Biochemist: The target is the ribosomal silencing factor RsfS from Opitutae: MSEEKNILNDLGEVKEELKLIIEVLEDKKGNDIRIFDIREQSSVTDFVILVSAISEPHAKALKINLDKMIQEKGIPVIGNDNESSSGWMVLDAFNFMVHIQTTEMRSFYELEELWKDAVEVDFS

The starting nanobody, numbered sequentially along its chain, is: EVQLVESGGGLVQPGGSLRLSCVGSGRSSEYIIMGWYRQAPGQEPEFLARISYSGTINYADSVKGRFTISRDLAKSTVYLQMDYLKPEDTAVYYCNAVTAYSPEEAWGQGTQVTVSS

In silico complex, binder last:
């Protein structure tokens, strides 16, 4: 049994929400999707999903489609961030955050460095 | 939300030194960039320095060699050491930061630095 399977068993209800998010991001051509379990590092949220977009319009499209899926499935949302100008958008849900960044913003901010010691979740 | 509090400003003679501090609320792992700007009366804000979580530092050309940014990750604090101060350095100095959880920049309320005889 792999480490990945043990983490998925521990996710419970969040597992299905993470799968829906990944499906939307892949369907809309989001790049370099990474998922971190940050429960040991943060009191703000449990999981962080990072995804790259090739442009600001692409980032907006990813965000809009995630928002539609979130509303359709009734997934709870803590905050609604309407900021649209920076090439970095966040969907803040109860158990997870999705960071949508253009490739340039992802390289500049290096969010992965904050969570390099966290467990990475793999849905392969 | 994130709150930033600057301290260490004041009146100093030309050629003198000051060290500014900025303390943020939250754990140090939450701040991916912290930095300093200043604004003199009637002027646009001027970027001075920033330091990333990974330790990458950038300075504005106007202060390179005289100002030094540093941080204490355990205290969620960023510092600006300012040496060889000139009257032209007189301004309100602002700390700013970006956390790992929001693209919105957080700003302090500012601290006054006055360089005068």
């Amino acid at each position: 049994m792999s480490e990945e399977k043990n983490i998925l068993n521990d996710l419970g209800e969040v597992k299905e929400e993470l799968k829906l998010i990944i499906e939307v991001l892949e369907d809309k051509k989001g790049n370099d999707i990474r998922i971190f379990d940050i429960r040991e590092q943060s009191s703000v949220t449990d999981f962080v999903i990072l995804v790259s977009a090739i442009s600001e319009p692409h980032a907006k499209a990813l965000k809009i489609n995630l928002d539609k899926m979130i509303q359709e499935k009734g997934i709870p949302v803590i905050g609604n961030d309407n900021e649209s100008s920076s090439g970095w958008m966040v969907l803040d849900a109860f158990n997870f955050m999705v960071h949508i960044q253009t490739t340039e913003m992802r390289s500049f901010y290096e969010l992965e460095e904050l969570w390099k010691d966290a467990v990475e979740v793999d849905f392969s | 939300e994130v709150q930033l509090v600057e301290s260490g400003g004041g009146l100093v003679q030309p050629g003198g030194s000051l060290r500014l501090s900025c303390v943020g609320s939250g754990r140090s792992s939450e701040y991916i960039i912290m930095g300093w700007y200043r604004q003199a009366p009637g002027q646009e804000p001027e970027f001075l320095a920033r330091i990333s979580y990974s330790g990458t530092i950038n300075y504005a050309d106007s202060v390179k060699g005289r100002f030094t940014i540093s941080r204490d990750l355990a205290k969620s604090t960023v510092y600006l050491q300012m040496d060889y101060l000139k009257p032209e350095d007189t301004a309100v100095y602002y700390c700013n930061a970006v956390t790992a959880y929001s693209p919105e920049e957080a700003w302090g309320q500012g601290t006054q630095v006055t360089v005068s005889s």

Structural biologist: All the structures and binding outcomes here are computed rather than measured.

Biochemist: How would binding shift if the nanobody took on T99M?

Structural biologist: It would likely weaken greatly, so the starting design stays. In the binder's CDR3, Thr99 only grazes target Trp88, as does methionine. Next door, binder Ala100 loses its packing on target Trp115, though that need not be the cause.

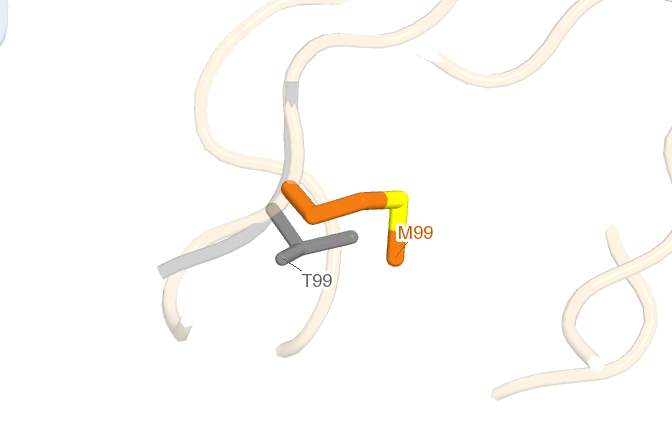
T99M, with no target residue near enough to draw; close-ups show old side chains in gray, new ones in orange and target residues in blue. Each close-up shows one of several predicted models, with close polar atoms joined by dashes; the text goes by what most predictions agree on, which may be fewer bonds.

Biochemist: Does E30L/I32P leave affinity intact?

Structural biologist: Predicted affinity actually rises, making this the best design so far. In CDR1, Glu30 only brushes target Val44, whereas Leu30 rests against the target's helical Leu114 and Trp115. Pro32 keeps isoleucine's contacts with target Tyr109, Leu111 and Leu114 but gives up Trp88. Leucine plausibly suits this greasy patch better than a carboxylate, but the changes come together, so neither earns the credit alone.

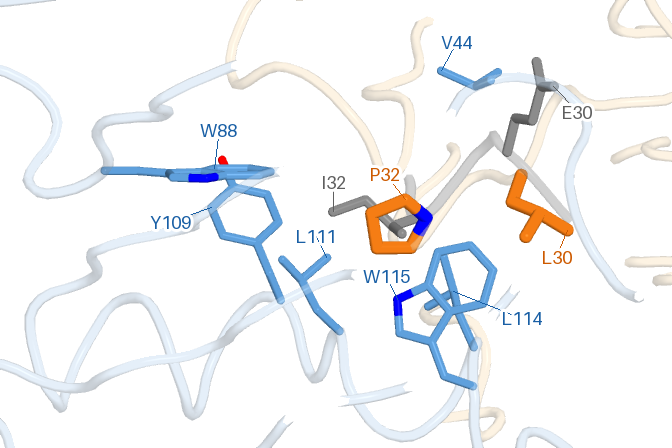
E30L/I32P, with target Val44, Trp88, Tyr109, Leu111, Leu114 and Trp115.

Biochemist: My colleague thinks adding Y31F makes binding poorer. Is that true?

Structural biologist: No, it is predicted to bind more strongly, and E30L/Y31F/I32P becomes the best design so far. Tyr31 in CDR1 has no stable contact, and Phe31 merely skims target Leu114. Elsewhere, binder Arg27 gains a hydrogen bond to the backbone of target Ser43. Removing the hydroxyl may help indirectly, by altering how the loop sits.

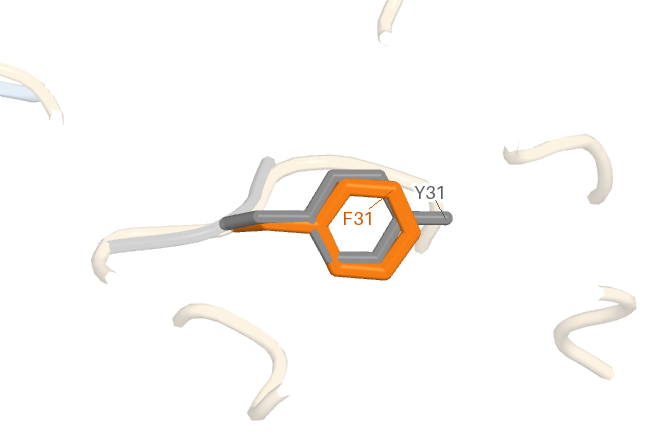
Y31F, with no target residue close enough to show.

Biochemist: Can the Y53N/Y101L mutant out-bind that design?

Structural biologist: No, it is expected to fall far short. Tyr53 in CDR2 lies against target Glu113 and Leu114, while Tyr101 in CDR3 hydrogen-bonds to target Ser42 and contacts Val44, Met97 and Trp115. The mutant cannot be placed reliably, so its contacts are unknown. Losing both rings probably removes much of the packing surface.

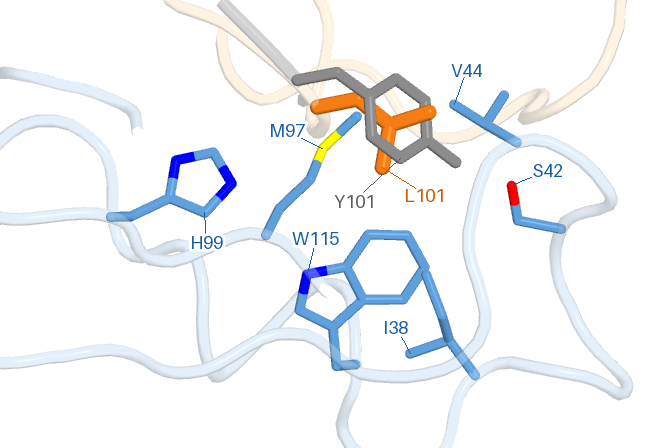
Y101L, with target Ile38, Ser42, Val44, Met97, His99 and Trp115.

Biochemist: What would N58D do to binding?

Structural biologist: Binding would probably not shift, and the change is not kept. Neither asparagine nor aspartate at this CDR2 position makes lasting contact with the target, so the added charge seems to have little to act on.

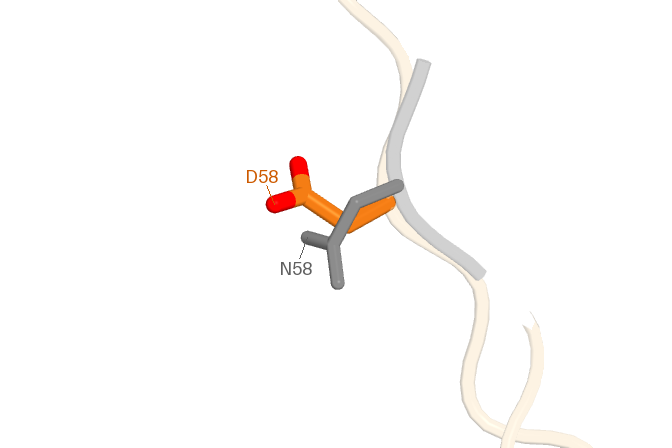
N58D, with no target residue within drawing range.

Biochemist: Does affinity survive T99M/E104K?

Structural biologist: Yes, modelled affinity is intact, though with no gain to carry forward. Met99 grazes target Trp88 as threonine does, and position 104, also in CDR3, has no steady partner with either charge. Binder Pro103 gains contact with target Val90, while binder Arg27 loses its bond to target Ser43 and binder Ala100 its packing on target Trp115. These shifts may offset each other or simply matter little.

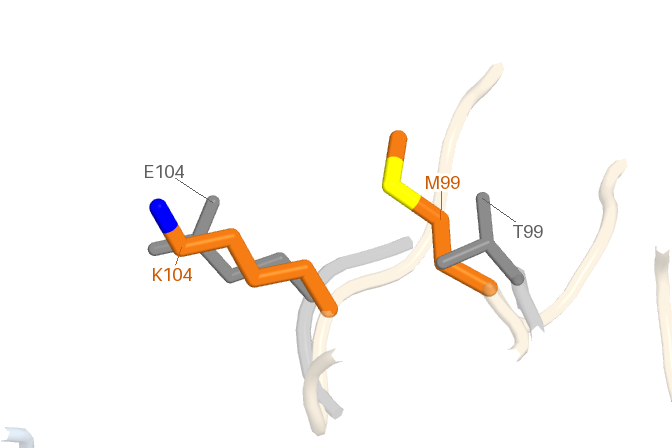
T99M/E104K, with no target residue near enough to appear.

Biochemist: Does E104K alone bind more poorly, as my colleague suspects?

Structural biologist: No, predicted binding is comparable, and the binder keeps Glu104. Neither glutamate nor lysine engages the target consistently, which probably explains why a charge reversal is tolerated.

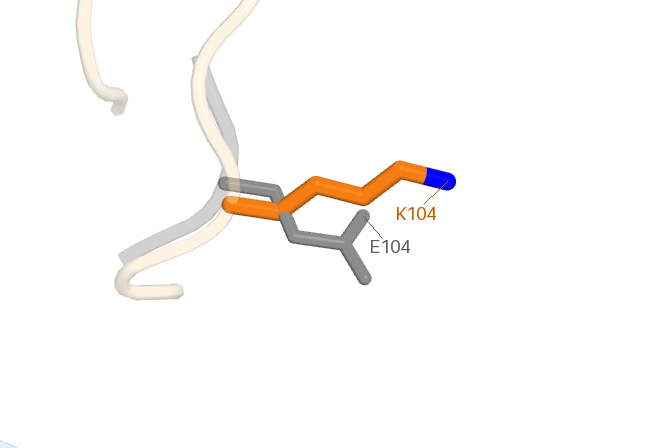
E104K, without any target residue close enough to draw.

Biochemist: Can P32L beat the best design so far?

Structural biologist: No, its computed binding is weaker. Leucine retains proline's contacts with target Tyr109, Leu111 and Leu114 and also reaches Trp88, as the original isoleucine does. More contact is therefore no guarantee of improvement. Proline's compact ring restricts the backbone and may hold CDR1 in a favorable shape.

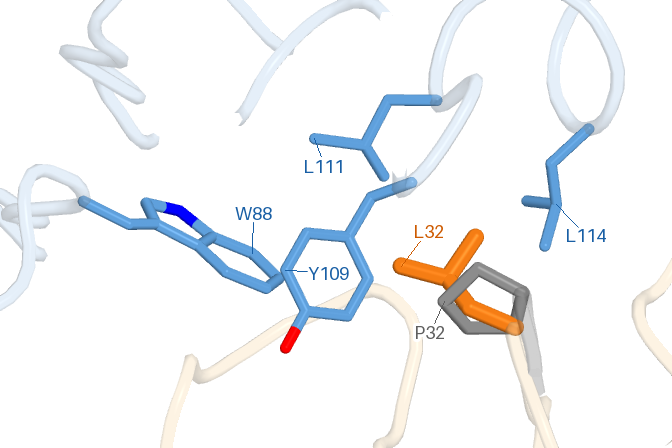
P32L, with target Trp88, Tyr109, Leu111 and Leu114.

Biochemist: How would binding respond to T99M alone, now that CDR1 has changed?

Structural biologist: It would probably stay level, so the binder keeps Thr99. Both side chains only brush target Trp88. The bond from binder Arg27 to target Ser43 goes, as does the packing of binder Ala100 on target Trp115. That packing also disappears in the starting design, where the predicted penalty is large. The effect evidently depends on the surrounding sequence, in a way the contacts do not explain.

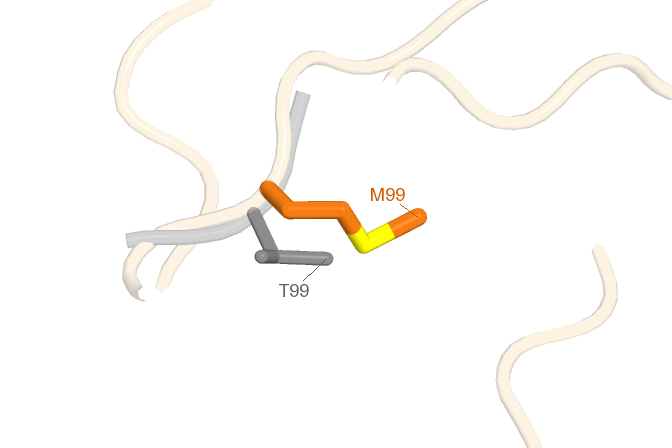
T99M, with no target residue near enough to show.

Biochemist: Does N58D/T99M preserve affinity?

Structural biologist: Yes, expected affinity is about the same, and neither change is adopted. Unlike asparagine, Asp58 lightly touches target Phe108. Met99 again skims target Trp88, with the same losses at binder Arg27 and Ala100, so those two contacts look dispensable here.

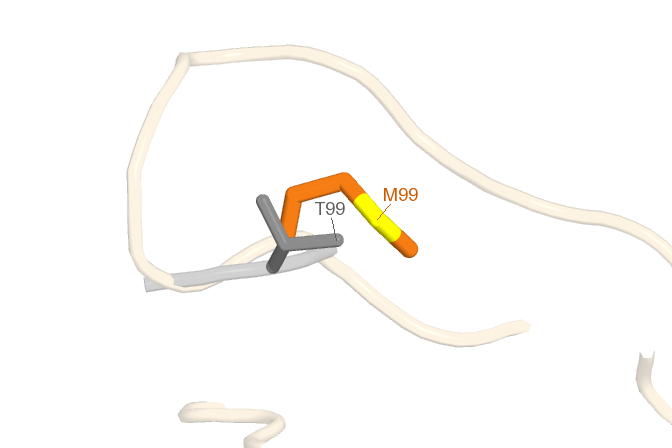
The T99M change, with no target residue in drawing range.

Biochemist: My colleague expects F31S to bind more poorly. Do you agree?

Structural biologist: Yes, predicted binding is far weaker. Serine, like phenylalanine, makes only glancing contact with target Leu114, and binder Arg27 loses its bond to target Ser43. The T99M mutants shed that bond harmlessly, so it is an incomplete explanation. Since phenylalanine outperforms both tyrosine and serine, I infer that a wholly nonpolar ring supports the loop.

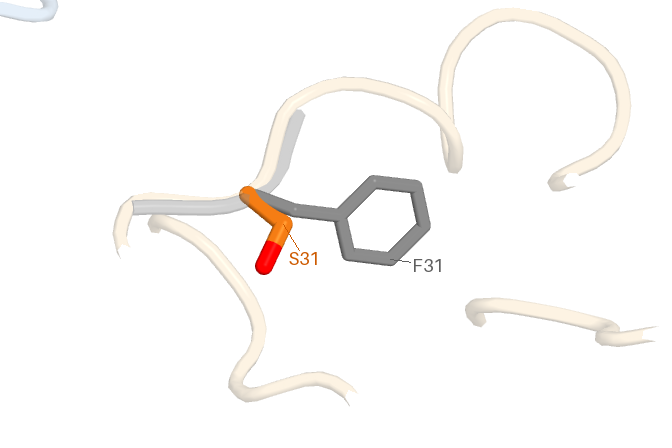
F31S, with no target residue close enough to appear.

Biochemist: Can R50K out-bind the best design so far?

Structural biologist: No, it is predicted to fall short. Both side chains reach from CDR2 to target Phe108, so the partner is unchanged. Arginine's flat guanidinium group may lie against that ring better than lysine's small ammonium tip.

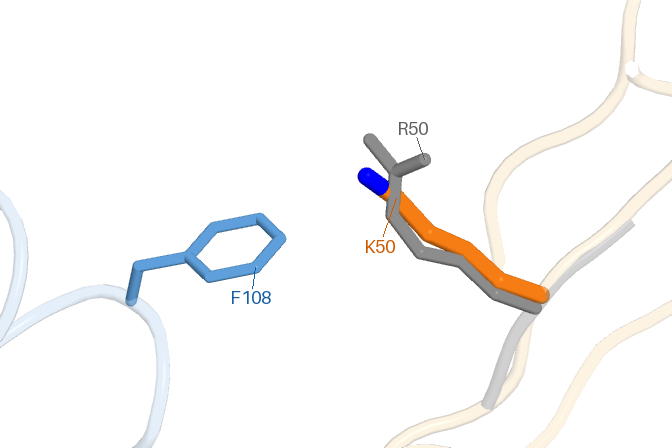
R50K, with target Phe108.

Biochemist: How would binding move with S28A/P103F?

Structural biologist: It would likely weaken sharply. Ser28 in CDR1 hardly meets target Val44, while Pro103 in CDR3 sits against Trp88 on a target strand. No trustworthy binding arrangement emerges for the mutant. Phenylalanine might crowd that surface, or losing proline might loosen the loop, but S28A could also contribute.

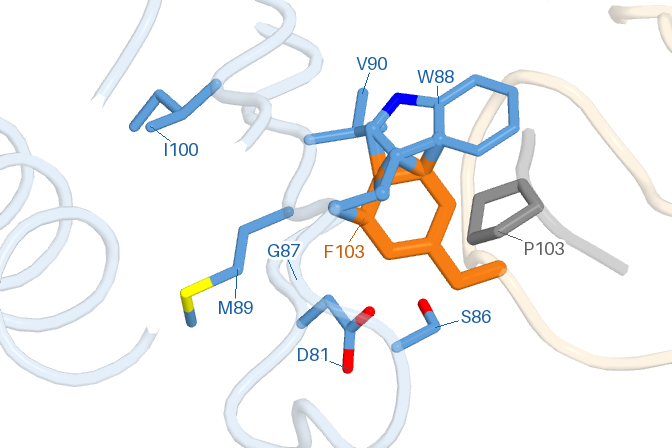
P103F, with target residues including Asp81, Trp88 and Val90.

Biochemist: Is affinity intact with N58D/E104K?

Structural biologist: Yes, computed affinity holds, and the best design so far stands. Neither binder position has a stable target contact before or after, in keeping with each change being neutral alone.

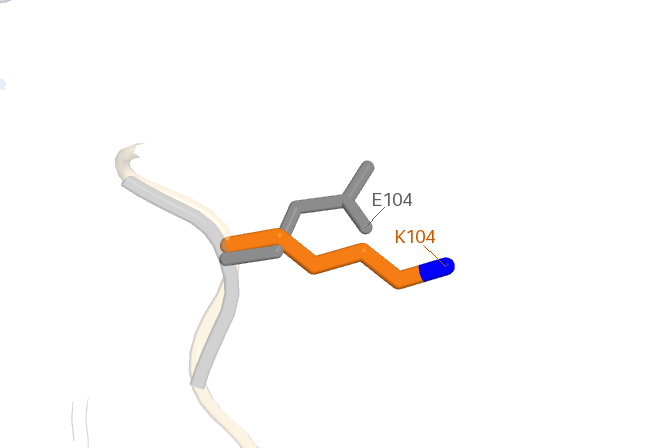
The E104K change, with no target residue near enough to draw.

Biochemist: Is L30F a poorer binder, as my colleague believes?

Structural biologist: Yes, according to the prediction. Phenylalanine keeps leucine's contacts with target Leu114 and Trp115 and adds Gln41. Both side chains are hydrophobic, so shape may decide it, with the broad, rigid ring fitting less comfortably.

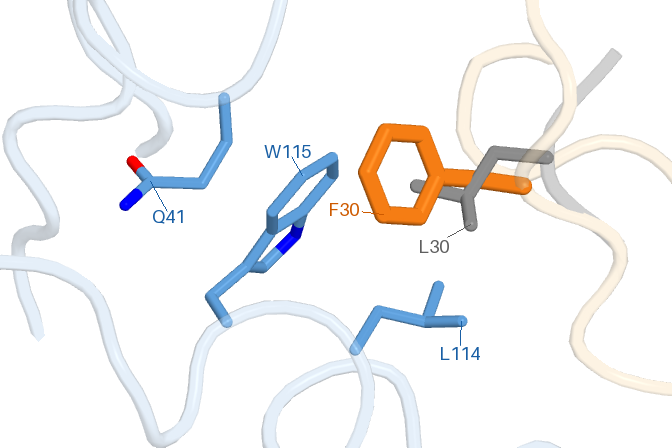
L30F, with target Gln41, Leu114 and Trp115.

Biochemist: Can Y101L on its own beat the best design so far?

Structural biologist: No, modelled binding is much weaker. Leucine still meets target Val44 and Met97 but loses the hydrogen bond to Ser42 and the contact with Trp115. Binder Arg27 also lets go of target Ser43, and binder Leu30 of target Leu114. Tyrosine's ring and hydroxyl together appear to anchor the binder, and their loss could suffice to explain Y53N/Y101L.

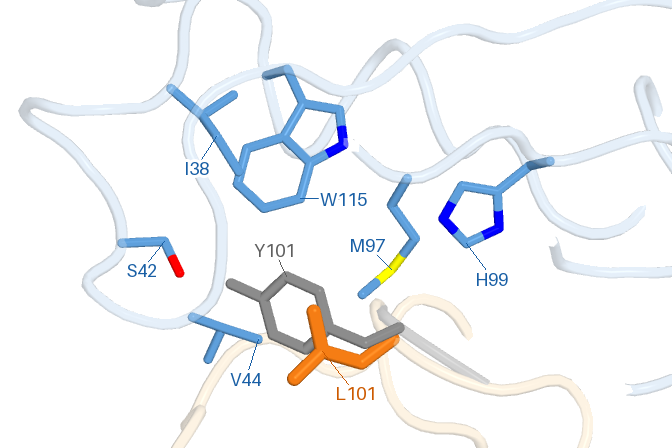
Y101L, with target residues including Ser42, Val44, Met97 and Trp115.

Biochemist: What would happen to binding with S28A/P32E?

Structural biologist: It would probably drop steeply. Binder Ser28 only grazes target Val44, but Pro32 nestles among target Tyr109, Leu111 and Leu114. The mutant has no dependable placement from which to read new contacts. Burying a carboxylate in that hydrophobic patch is a plausible cause, although neither change is tested alone.

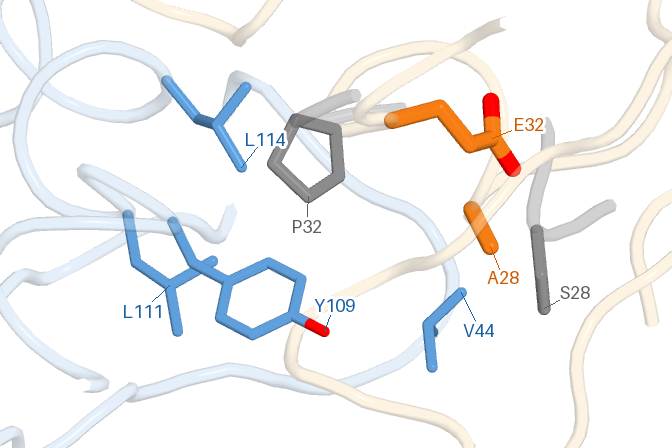
S28A/P32E laid onto the earlier design's pose, with target Val44, Tyr109, Leu111 and Leu114.

Biochemist: Which design comes out best overall?

Structural biologist: E30L/Y31F/I32P, which has a confidently modelled interface and is predicted to bind far better than the start: EVQLVESGGGLVQPGGSLRLSCVGSGRSSLFPIMGWYRQAPGQEPEFLARISYSGTINYADSVKGRFTISRDLAKSTVYLQMDYLKPEDTAVYYCNAVTAYSPEEAWGQGTQVTVSS

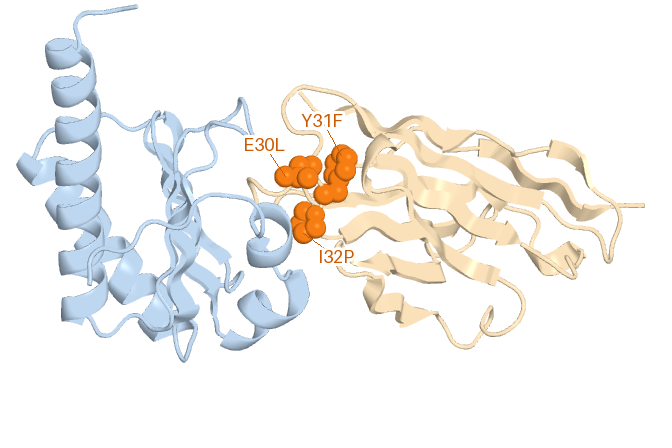
The final complex, with the target in pale blue, the binder in pale orange and the side chains that differ from the start as orange spheres.

Biochemist: So what does this target want from a binder?

Structural biologist: The predictions favor well-fitted nonpolar side chains against the target's helical Tyr109, Leu111, Leu114 and Trp115. In CDR1 that means Leu30 and Pro32, with Phe31 apparently supporting the loop. They also favor tyrosine at binder position 101, reaching target Ser42, Val44, Met97 and Trp115, and arginine over lysine at position 50, against target Phe108.

Binder Ile33, Tyr53, Val98, Ala100 and Pro103 supply further packing, and binder Ser54 and Arg27 hydrogen-bond to target Glu110 and Ser43 respectively, but no mutant isolates what these positions need.

In the binder, the predictions argue against phenylalanine at 30, serine or tyrosine at 31, leucine at 32 or 101 and, less certainly, a charge at 32 or a bulky ring at 103. Methionine at 99 is at best neutral, and the charge changes at 58 and 104 bring no predicted gain.